# A Minibinder for a Bacterial PIN Domain, Side Chain by Side Chain

Let's start with a phenylalanine. It sits in a loop of our target, a bacterial PIN domain-containing protein, and both ends of our binder gather around it. The binder has 64 residues, arranged as a short opening loop and two helices. Every structure and binding effect here comes from computation, with no experiment behind it.

Here is the target: MKVLLDTHTFLWWIAEDPLLSTGVRELLSDPQTEGFISLASVWEMAIKVSLGKLRVSAPLEKFVPEQLSLNNFQILSIDFRHISRLPSLPFHHRDLFDRLLVTQCLEENMPILSRDPVFGQYGTRQIW

And here is the starting binder: QNDLNKAEFQELEEDVIDFLRDVRRAKRAIEGDPSYAADYENLRRIVPALERELEQVRRHKRAA

The two are predicted to dock like this:
């Protein structure tokens, strides 16, 4: 099953953070699960690192590929067809990066692993 | 189905502006490089789509 992790879910998984739900932890532990991390999440992380709001153990350009490899996660690029869906989205998030994740869920037909209940308001399949 | 107030639309507008700036920078950085031709074409299409989204966000901000 292909699933998209939001930024917090990714960070909680790699940190073994107890905030990660048991259901999501079990799903990501299943070798049949194909986890994806969006470039939108990477962009968000880069901004937070530059603002001092996120600390990671290596430069982000090394940290992200290393964590993708260690966890068998794949990157999901931002494509024109994701951007072209933005005009059809209602305005539930004030954060562009979350809105991009929604477009990707809809275009790629992937559930999102996220605690944020706002994702459910777009008709995306949300797992937590 | 707009849950955002004017201040929240302002935050979204700033995100779109910042993202558009970074996309434009990336597009310039790979322009003319054959090894990135597909990436360049993708970014070339993304720029005007983001410009339209920015105008839509601005319209909603004015109406909020």
């Amino acid at each position: 099953m292909k699933v998209l992790l939001d930024t917090h879910t990714f960070l909680w998984w790699i940190a073994e953070d107890p905030l990660l739900s048991t259901g999501v932890r079990e799903l990501l532990s299943d070798p049949q699960t194909e986890g994806f991390i969006s470039l939108a999440s990477v962009w968000e992380m880069a901004i937070k690192v530059s603002l001092g709001k996120l600390r990671v153990s290596a430069p982000l350009e090394k940290f992200v590929p290393e964590q993708l490899s260690l966890n068998n996660f794949q990157i999901l690029s931002i494509d024109f067809r994701h951007i072209s869906r933005l005009p059809s989205l209602p305005f539930h998030h004030r954060d562009l990066f979350d809105r991009l994740l929604v477009t990707q869920c809809l275009e790629e037909n992937m559930p999102i692993l996220s605690r944020d209940p706002v994702f459910g308001q777009y008709g995306t399949r949300q797992i937590w | 189905q707009n849950d955002l107030n004017k201040a929240e639309f302002q935050e979204l507008e700033e995100d779109v502006i910042d993202f558009l700036r970074d996309v434009r920078r990336a597009k310039r950085a790979i322009e003319g490089d054959p090894s990135y031709a597909a990436d360049y074409e993708n970014l070339r299409r993304i720029v005007p789509a983001l410009e339209r989204e920015l105008e839509q966000v601005r319209r909603h901000k004015r109406a909020a």

That phenylalanine is the target's Phe91, and its loop continues through His92, His93, Arg94 and Asp95. The binder's first helix runs from this loop across the target's Leu96 to Trp43. Its second helix lies along the target's Phe80, Ile83 and Leu86, passes Arg99, and returns to Phe91.

Each design is made from the best one so far, which we'll call the template, and is judged against it.

## The Phe91 loop and its neighbours

Our first design changes binder leucine 4 to glutamate and histidine 60 to valine. Leu4, in the opening loop, rests against the target's Phe91, His93 and Arg94, while His60 meets Phe91 from the second helix. The pair is predicted to be strongly deleterious, and we keep the template. No reliable binding arrangement emerges, so we have no new contacts to read. Disturbing two partners of Phe91 at once may be too much, particularly when a charge replaces a hydrophobic side chain.

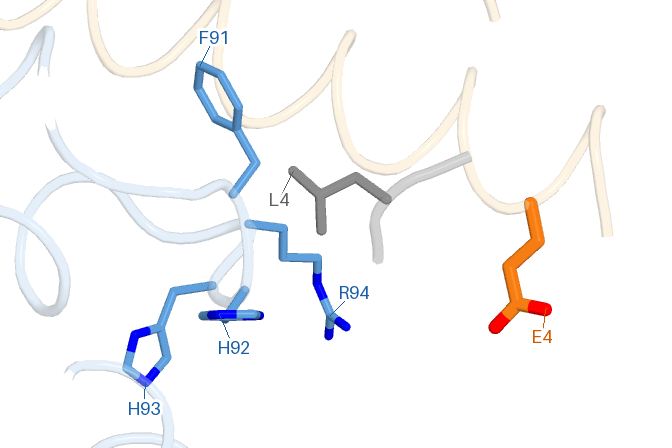
Leucine 4 to glutamate, laid onto the template's pose, with the old side chain in gray, the new one in orange, and the target's Phe91, His92, His93 and Arg94 in blue. Each close-up shows one of several predicted models, with close polar atoms joined by dashes; the description keeps to bonds found in a majority of the models.

Next come aspartate 15 to phenylalanine and glutamate 53 to valine. Asp15, on the first helix, touches the target's Leu96 and hydrogen-bonds to its backbone, close to the like charge of Asp95. Glu53, on the second, touches the target's Leu86 and forms a salt bridge with Arg99. This design is predicted to be very harmful, and it is dropped. The binder cannot be placed with confidence. Neither new side chain can hydrogen-bond, so the loss of polar anchors is a plausible cause.

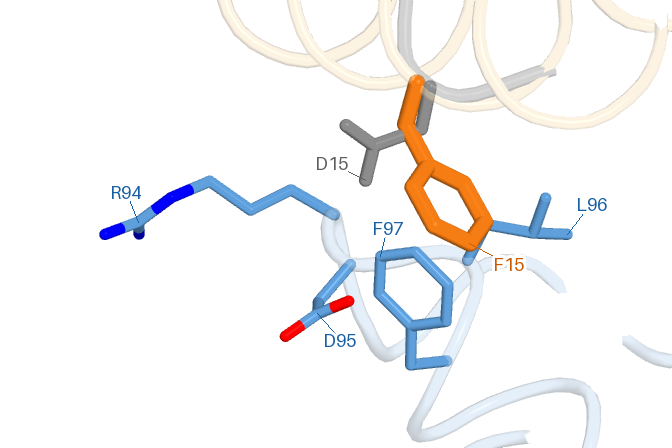
Aspartate 15 to phenylalanine, laid onto the template's pose, beside the target's Arg94, Asp95, Leu96 and Phe97.

Now take glutamate 53 to tyrosine, with histidine 60 to asparagine. Again, Glu53 meets the target's Leu86 and Arg99, and His60 leans on Phe91. The combination is predicted to be beneficial, and it becomes our template. Tyr53 keeps Leu86, reaches the target's Pro87 and hydrogen-bonds to Arg99. Asn60 still touches Phe91, although binder Val57 no longer does. Tyrosine probably suits this spot because it offers a ring for packing and a hydroxyl for the arginine, but the two mutations must share the credit.

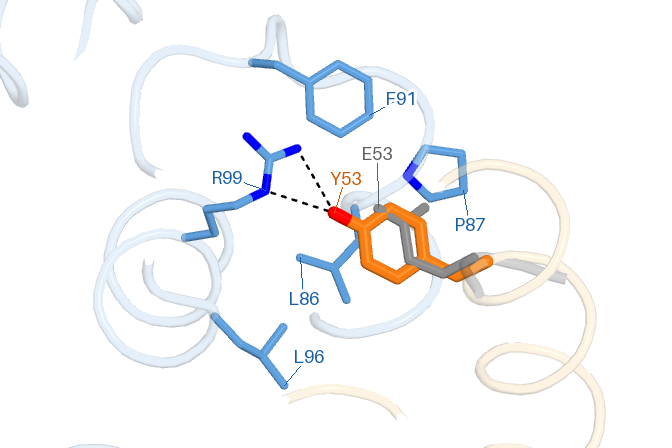
Glutamate 53 to tyrosine, among the target's Leu86, Pro87, Phe91, Leu96 and Arg99.

From there we change asparagine 2 to glycine and aspartate 15 to leucine. Asn2, in the opening loop, lies against the target's Phe91, and Asp15 holds the backbone of Leu96. Together they are predicted to be harmful, so neither stays. Gly2 has no lasting contact. Leu15 touches the target's Asp95, Leu96 and Phe97, and binder Glu11 settles against Arg94, but the hydrogen bond to Leu96 is gone. The added packing may not repay that loss, or glycine may loosen the loop.

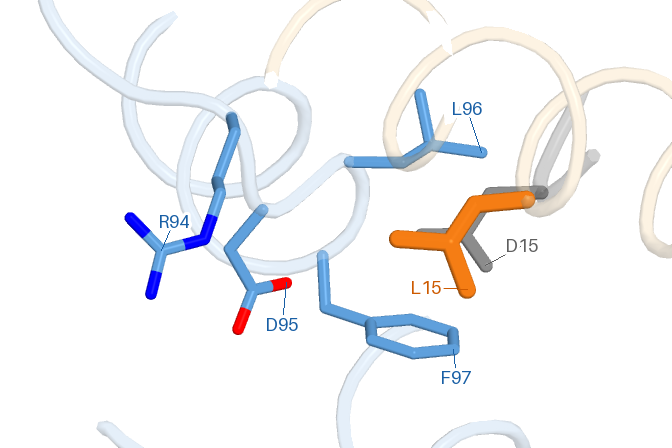
Aspartate 15 to leucine, with the target's Arg94, Asp95, Leu96 and Phe97.

## From the centre of the site to Phe80

Consider leucine 12 to valine and arginine 45 to methionine. Leu12 reaches from the first helix into the middle of the site, among the target's Phe91, Arg94, Leu96 and Arg99. Arg45, on the second helix, lies on Phe80. The predicted effect is severely deleterious, and the template stands. Met45 keeps Phe80, but Val12 retains only Arg94. Some contacts appear elsewhere, including binder Val23 with the target's Trp43, while binder Leu4 and Glu8 stop packing against Arg94. Valine seems too short to fill the space that leucine occupies.

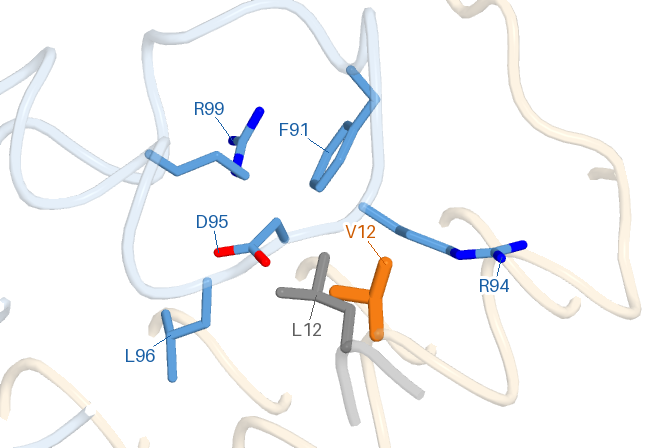
Leucine 12 to valine, surrounded by the target's Phe91, Arg94, Asp95, Leu96 and Arg99.

Another design pairs glutamate 11 to aspartate with asparagine 42 to tyrosine. Glu11, on the first helix, makes a salt bridge with the target's Arg94. Asn42, on the second, touches the target's Asp79 and hydrogen-bonds to the backbone of Ile78 and Phe80. We set this one aside, as it is predicted to be highly harmful. No trustworthy complex comes out. Perhaps a bulky ring cannot replace a small amide so near the target's backbone, though the shorter acid could also contribute.

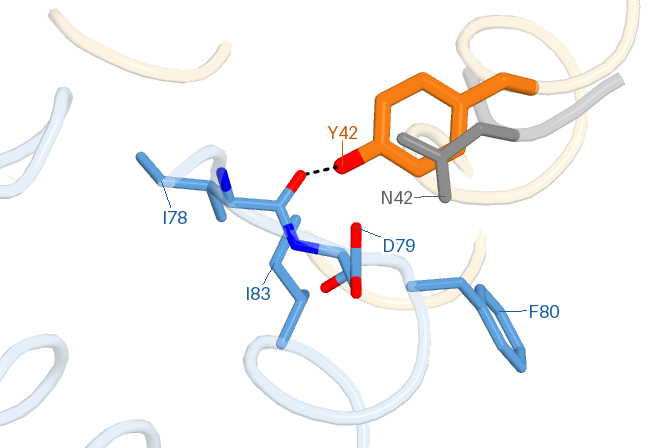
Asparagine 42 to tyrosine, near the target's Ile78, Asp79, Phe80 and Ile83.

## The target's Arg99 and Arg94

What about serine 35 to glycine with tyrosine 53 to aspartate? Ser35, in the loop between the helices, has no regular partner on the target, whereas Tyr53 engages Leu86, Pro87 and Arg99. These mutations are predicted to be deleterious and go no further. Gly35 stays out of contact. Asp53 still touches Leu86 and Pro87 and forms a salt bridge with Arg99. Among several shifts elsewhere, binder Gln56 loses its hydrogen bond to the Pro87 backbone, and binder Phe19 loses the target's Leu100. The charge pair apparently does not make up for the ring, which may help seat the helix.

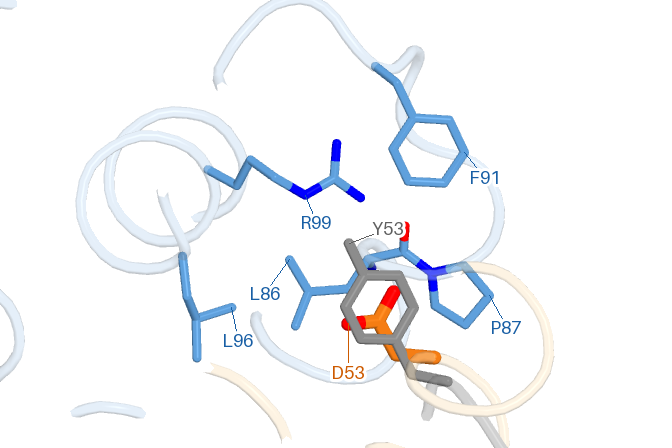
Tyrosine 53 to aspartate, with the target's Leu86, Pro87, Phe91, Leu96 and Arg99.

Here is a single mutation, glutamate 11 to glutamine, at a residue that forms a salt bridge with the target's Arg94. It is predicted to be neutral, and the template keeps its glutamate. Gln11 only grazes Arg94. Since the charge can go without evident cost, this particular salt bridge probably contributes little.

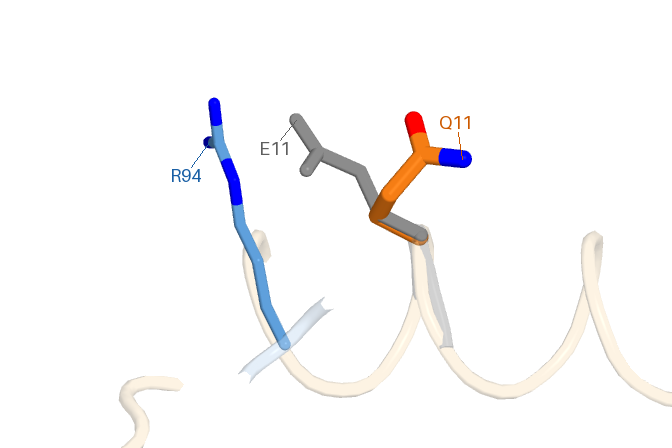
Glutamate 11 to glutamine, beside the target's Arg94.

About one helical turn earlier, we change glutamate 8 to aspartate. In the current template, Glu8 simply rests against the target's Arg94. This mutation is predicted to be helpful, and we carry it forward. Asp8 keeps that contact and adds a salt bridge to Arg94, while binder Gln1 comes to lie against the target's His92. The two acids have the same charge, so the likely difference is geometry, with the shorter one presenting its carboxylate at a better distance.

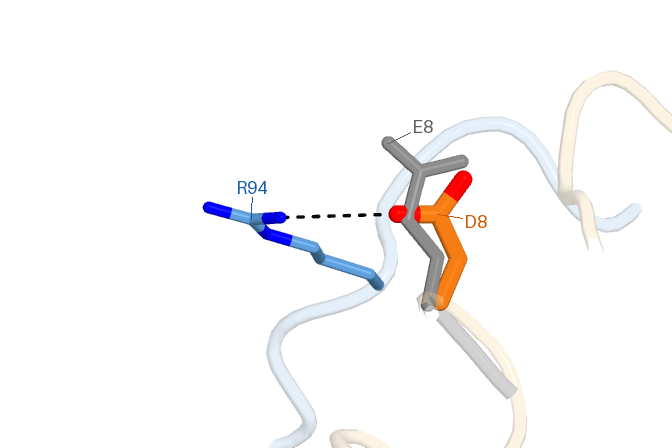
Glutamate 8 to aspartate, beside the target's Arg94.

## The Trp43 side of the interface

Farther along the first helix, the next design takes lysine 27 to valine. Lys27 makes no persistent contact with the target. The change is predicted to be harmful, so lysine stays. Val27 has no steady partner either, and the contacts don't explain the result. One possibility lies within the binder itself, since valine generally favors a helix less than lysine does.

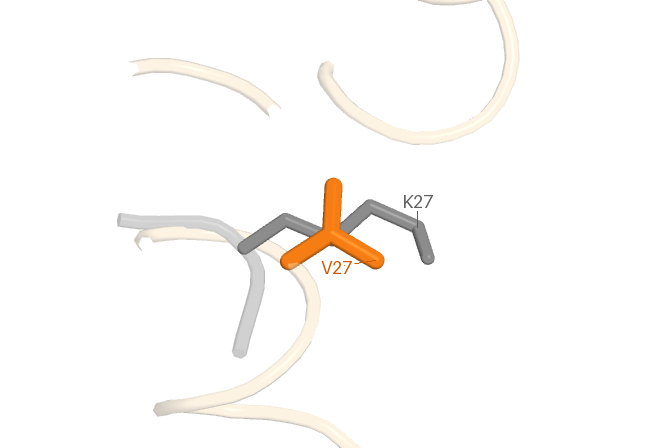
Lysine 27 to valine, with no target residue near enough to be drawn.

On the same helix we have aspartate 18 to asparagine. Asp18 just brushes the target's Trp43. This swap is predicted to be harmless, with no gain either, and the template is unchanged. Asn18 touches Trp43 just as lightly, which suggests that the charge matters little at this edge.

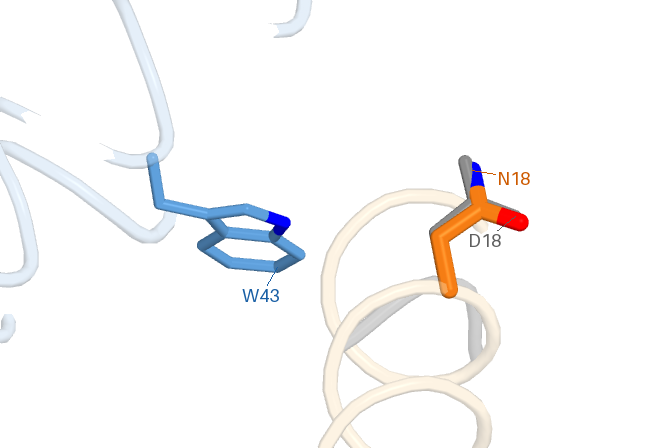
Aspartate 18 to asparagine, next to the target's Trp43.

## Around Phe91, Phe80 and Leu86

Now we combine leucine 4 to tyrosine with arginine 45 to aspartate. Recall that Leu4 nestles against the target's Phe91, His93 and Arg94, and Arg45 against Phe80. The prediction is strongly deleterious, and we discard both. The binder's position becomes uncertain. Tyrosine could crowd the loop, or aspartate could cover Phe80 poorly while bringing a negative charge near the target's Asp79. This design cannot separate those explanations.

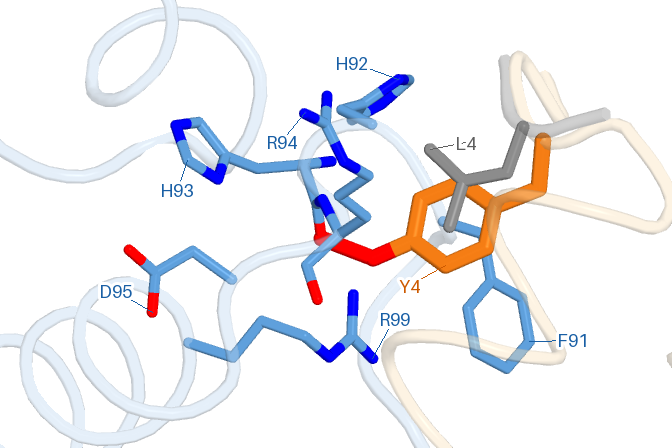
Leucine 4 to tyrosine, with the target's Phe91, His92, His93, Arg94, Asp95 and Arg99.

Then come leucine 12 to tyrosine and arginine 45 to valine. Leu12 sits among the target's Phe91, Arg94, Leu96 and Arg99, with Arg45 over on Phe80. This pair is predicted to be deleterious and is not kept. Tyr12 preserves all of leucine's partners and even adds a hydrogen bond to Arg99, and Val45 still meets Phe80. However, binder Asp15 and Asn42 lose their bonds to the backbone of Leu96 and Phe80 respectively, and binder Gln1 leaves His92. The larger ring may nudge the binder out of place, so that a local gain costs more elsewhere.

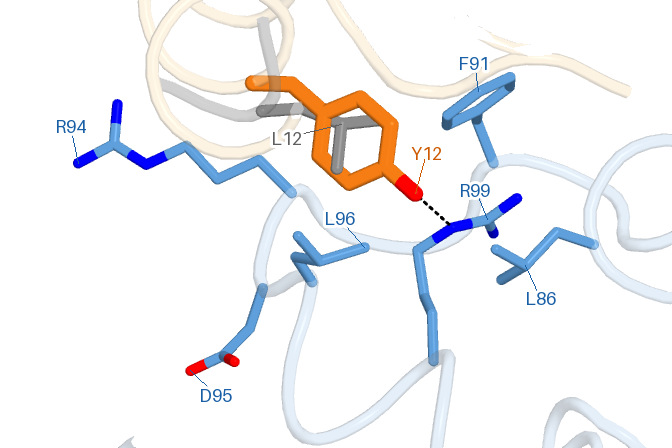
Leucine 12 to tyrosine, among the target's Leu86, Phe91, Arg94, Asp95, Leu96 and Arg99.

Suppose we change only tyrosine 53 to leucine. Tyr53 lies against the target's Leu86 and Pro87 and hydrogen-bonds to Arg99. On its own, this is predicted to be very harmful, and tyrosine remains. No dependable binding arrangement is found. Notice the pattern: glutamate, aspartate and tyrosine can all engage Arg99, while valine and leucine cannot, and both occur in designs that fail to settle on the target. We can reasonably infer that this arginine needs a polar partner.

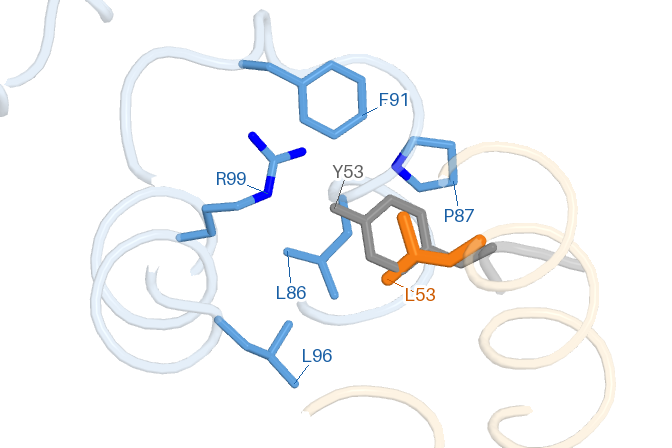
Tyrosine 53 to leucine, near the target's Leu86, Pro87, Phe91, Leu96 and Arg99.

## The surface around Leu96

Back on the first helix, we take aspartate 15 to tyrosine. Asp15 touches the target's Leu96 and bonds to its backbone, with Asp95 close by. The mutation is predicted to be deleterious, leaving the template as it is. Tyr15 spreads over the target's Asp95, Leu96 and Phe97, but makes no backbone hydrogen bond. With this position now changed alone, it appears that the bond is worth more than extra packing and relief from a neighbouring negative charge.

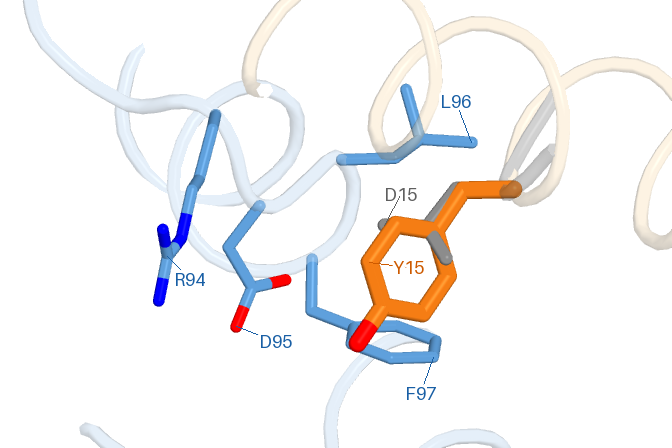
Aspartate 15 to tyrosine, with the target's Arg94, Asp95, Leu96 and Phe97.

A turn farther on, we change phenylalanine 19 to leucine, together with arginine 45 to lysine on the other helix. Phe19 contacts the target's Trp43, Ile78, Leu96 and Leu100, and Arg45 contacts Phe80. The design is predicted to be severely harmful and is not adopted. Lys45 keeps Phe80, but Leu19 reaches only Trp43 and Leu96. Binder Leu12 also loses Arg94, and Asp15 loses its backbone bond. The full aromatic ring is probably needed to span this hydrophobic patch, although a contribution from lysine cannot be excluded.

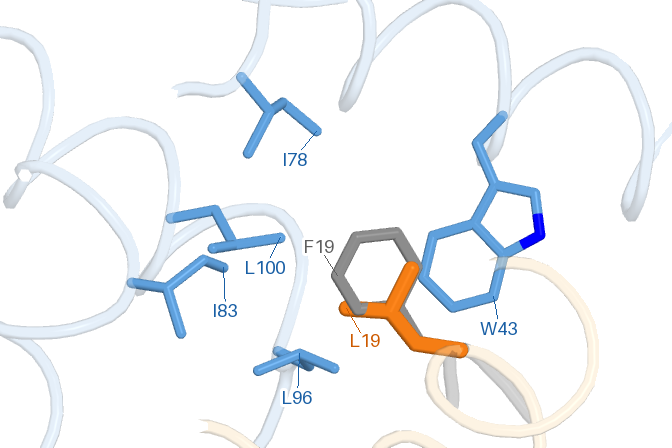
Phenylalanine 19 to leucine, among the target's Trp43, Ile78, Ile83, Leu96 and Leu100.

## The whole interface

Our best design therefore carries glutamate 8 to aspartate, glutamate 53 to tyrosine and histidine 60 to asparagine. Relative to the start, these are together predicted to be highly beneficial, and the interface is modelled with confidence.

Here is its sequence: QNDLNKADFQELEEDVIDFLRDVRRAKRAIEGDPSYAADYENLRRIVPALERYLEQVRRNKRAA

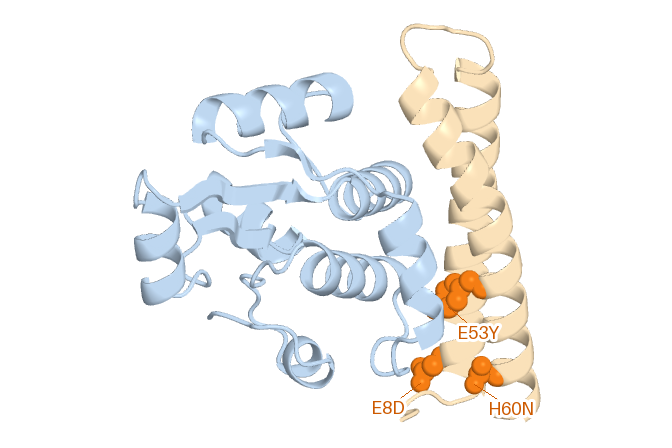
The whole final complex, with the target in pale blue, the binder in pale orange, and the side chains that differ from the start as orange spheres.

So what does this target want? The predictions favor a closely fitted hydrophobic core on the binder: leucine at position 4 against the Phe91 loop, leucine at 12 in the centre, and phenylalanine at 19 across the Trp43 patch. Replacements there all fare worse, though each comes with a second mutation. The same caution applies to keeping the binder's Asn42 and Arg45 beside Phe80.

Around that core, they favor well-placed polar groups: aspartate at 8 for the target's Arg94, aspartate at 15 for the Leu96 backbone, and tyrosine at 53 to cover Leu86 and Pro87 while bonding to Arg99, accompanied by asparagine at 60 on Phe91. Binder positions 11 and 18 tolerate a neutral amide.

They argue against a purely aliphatic residue at 53, valine at 27, and resizing the core. Above all, they discourage trading a hydrogen bond to the target's backbone for a side chain that merely touches more of its surface.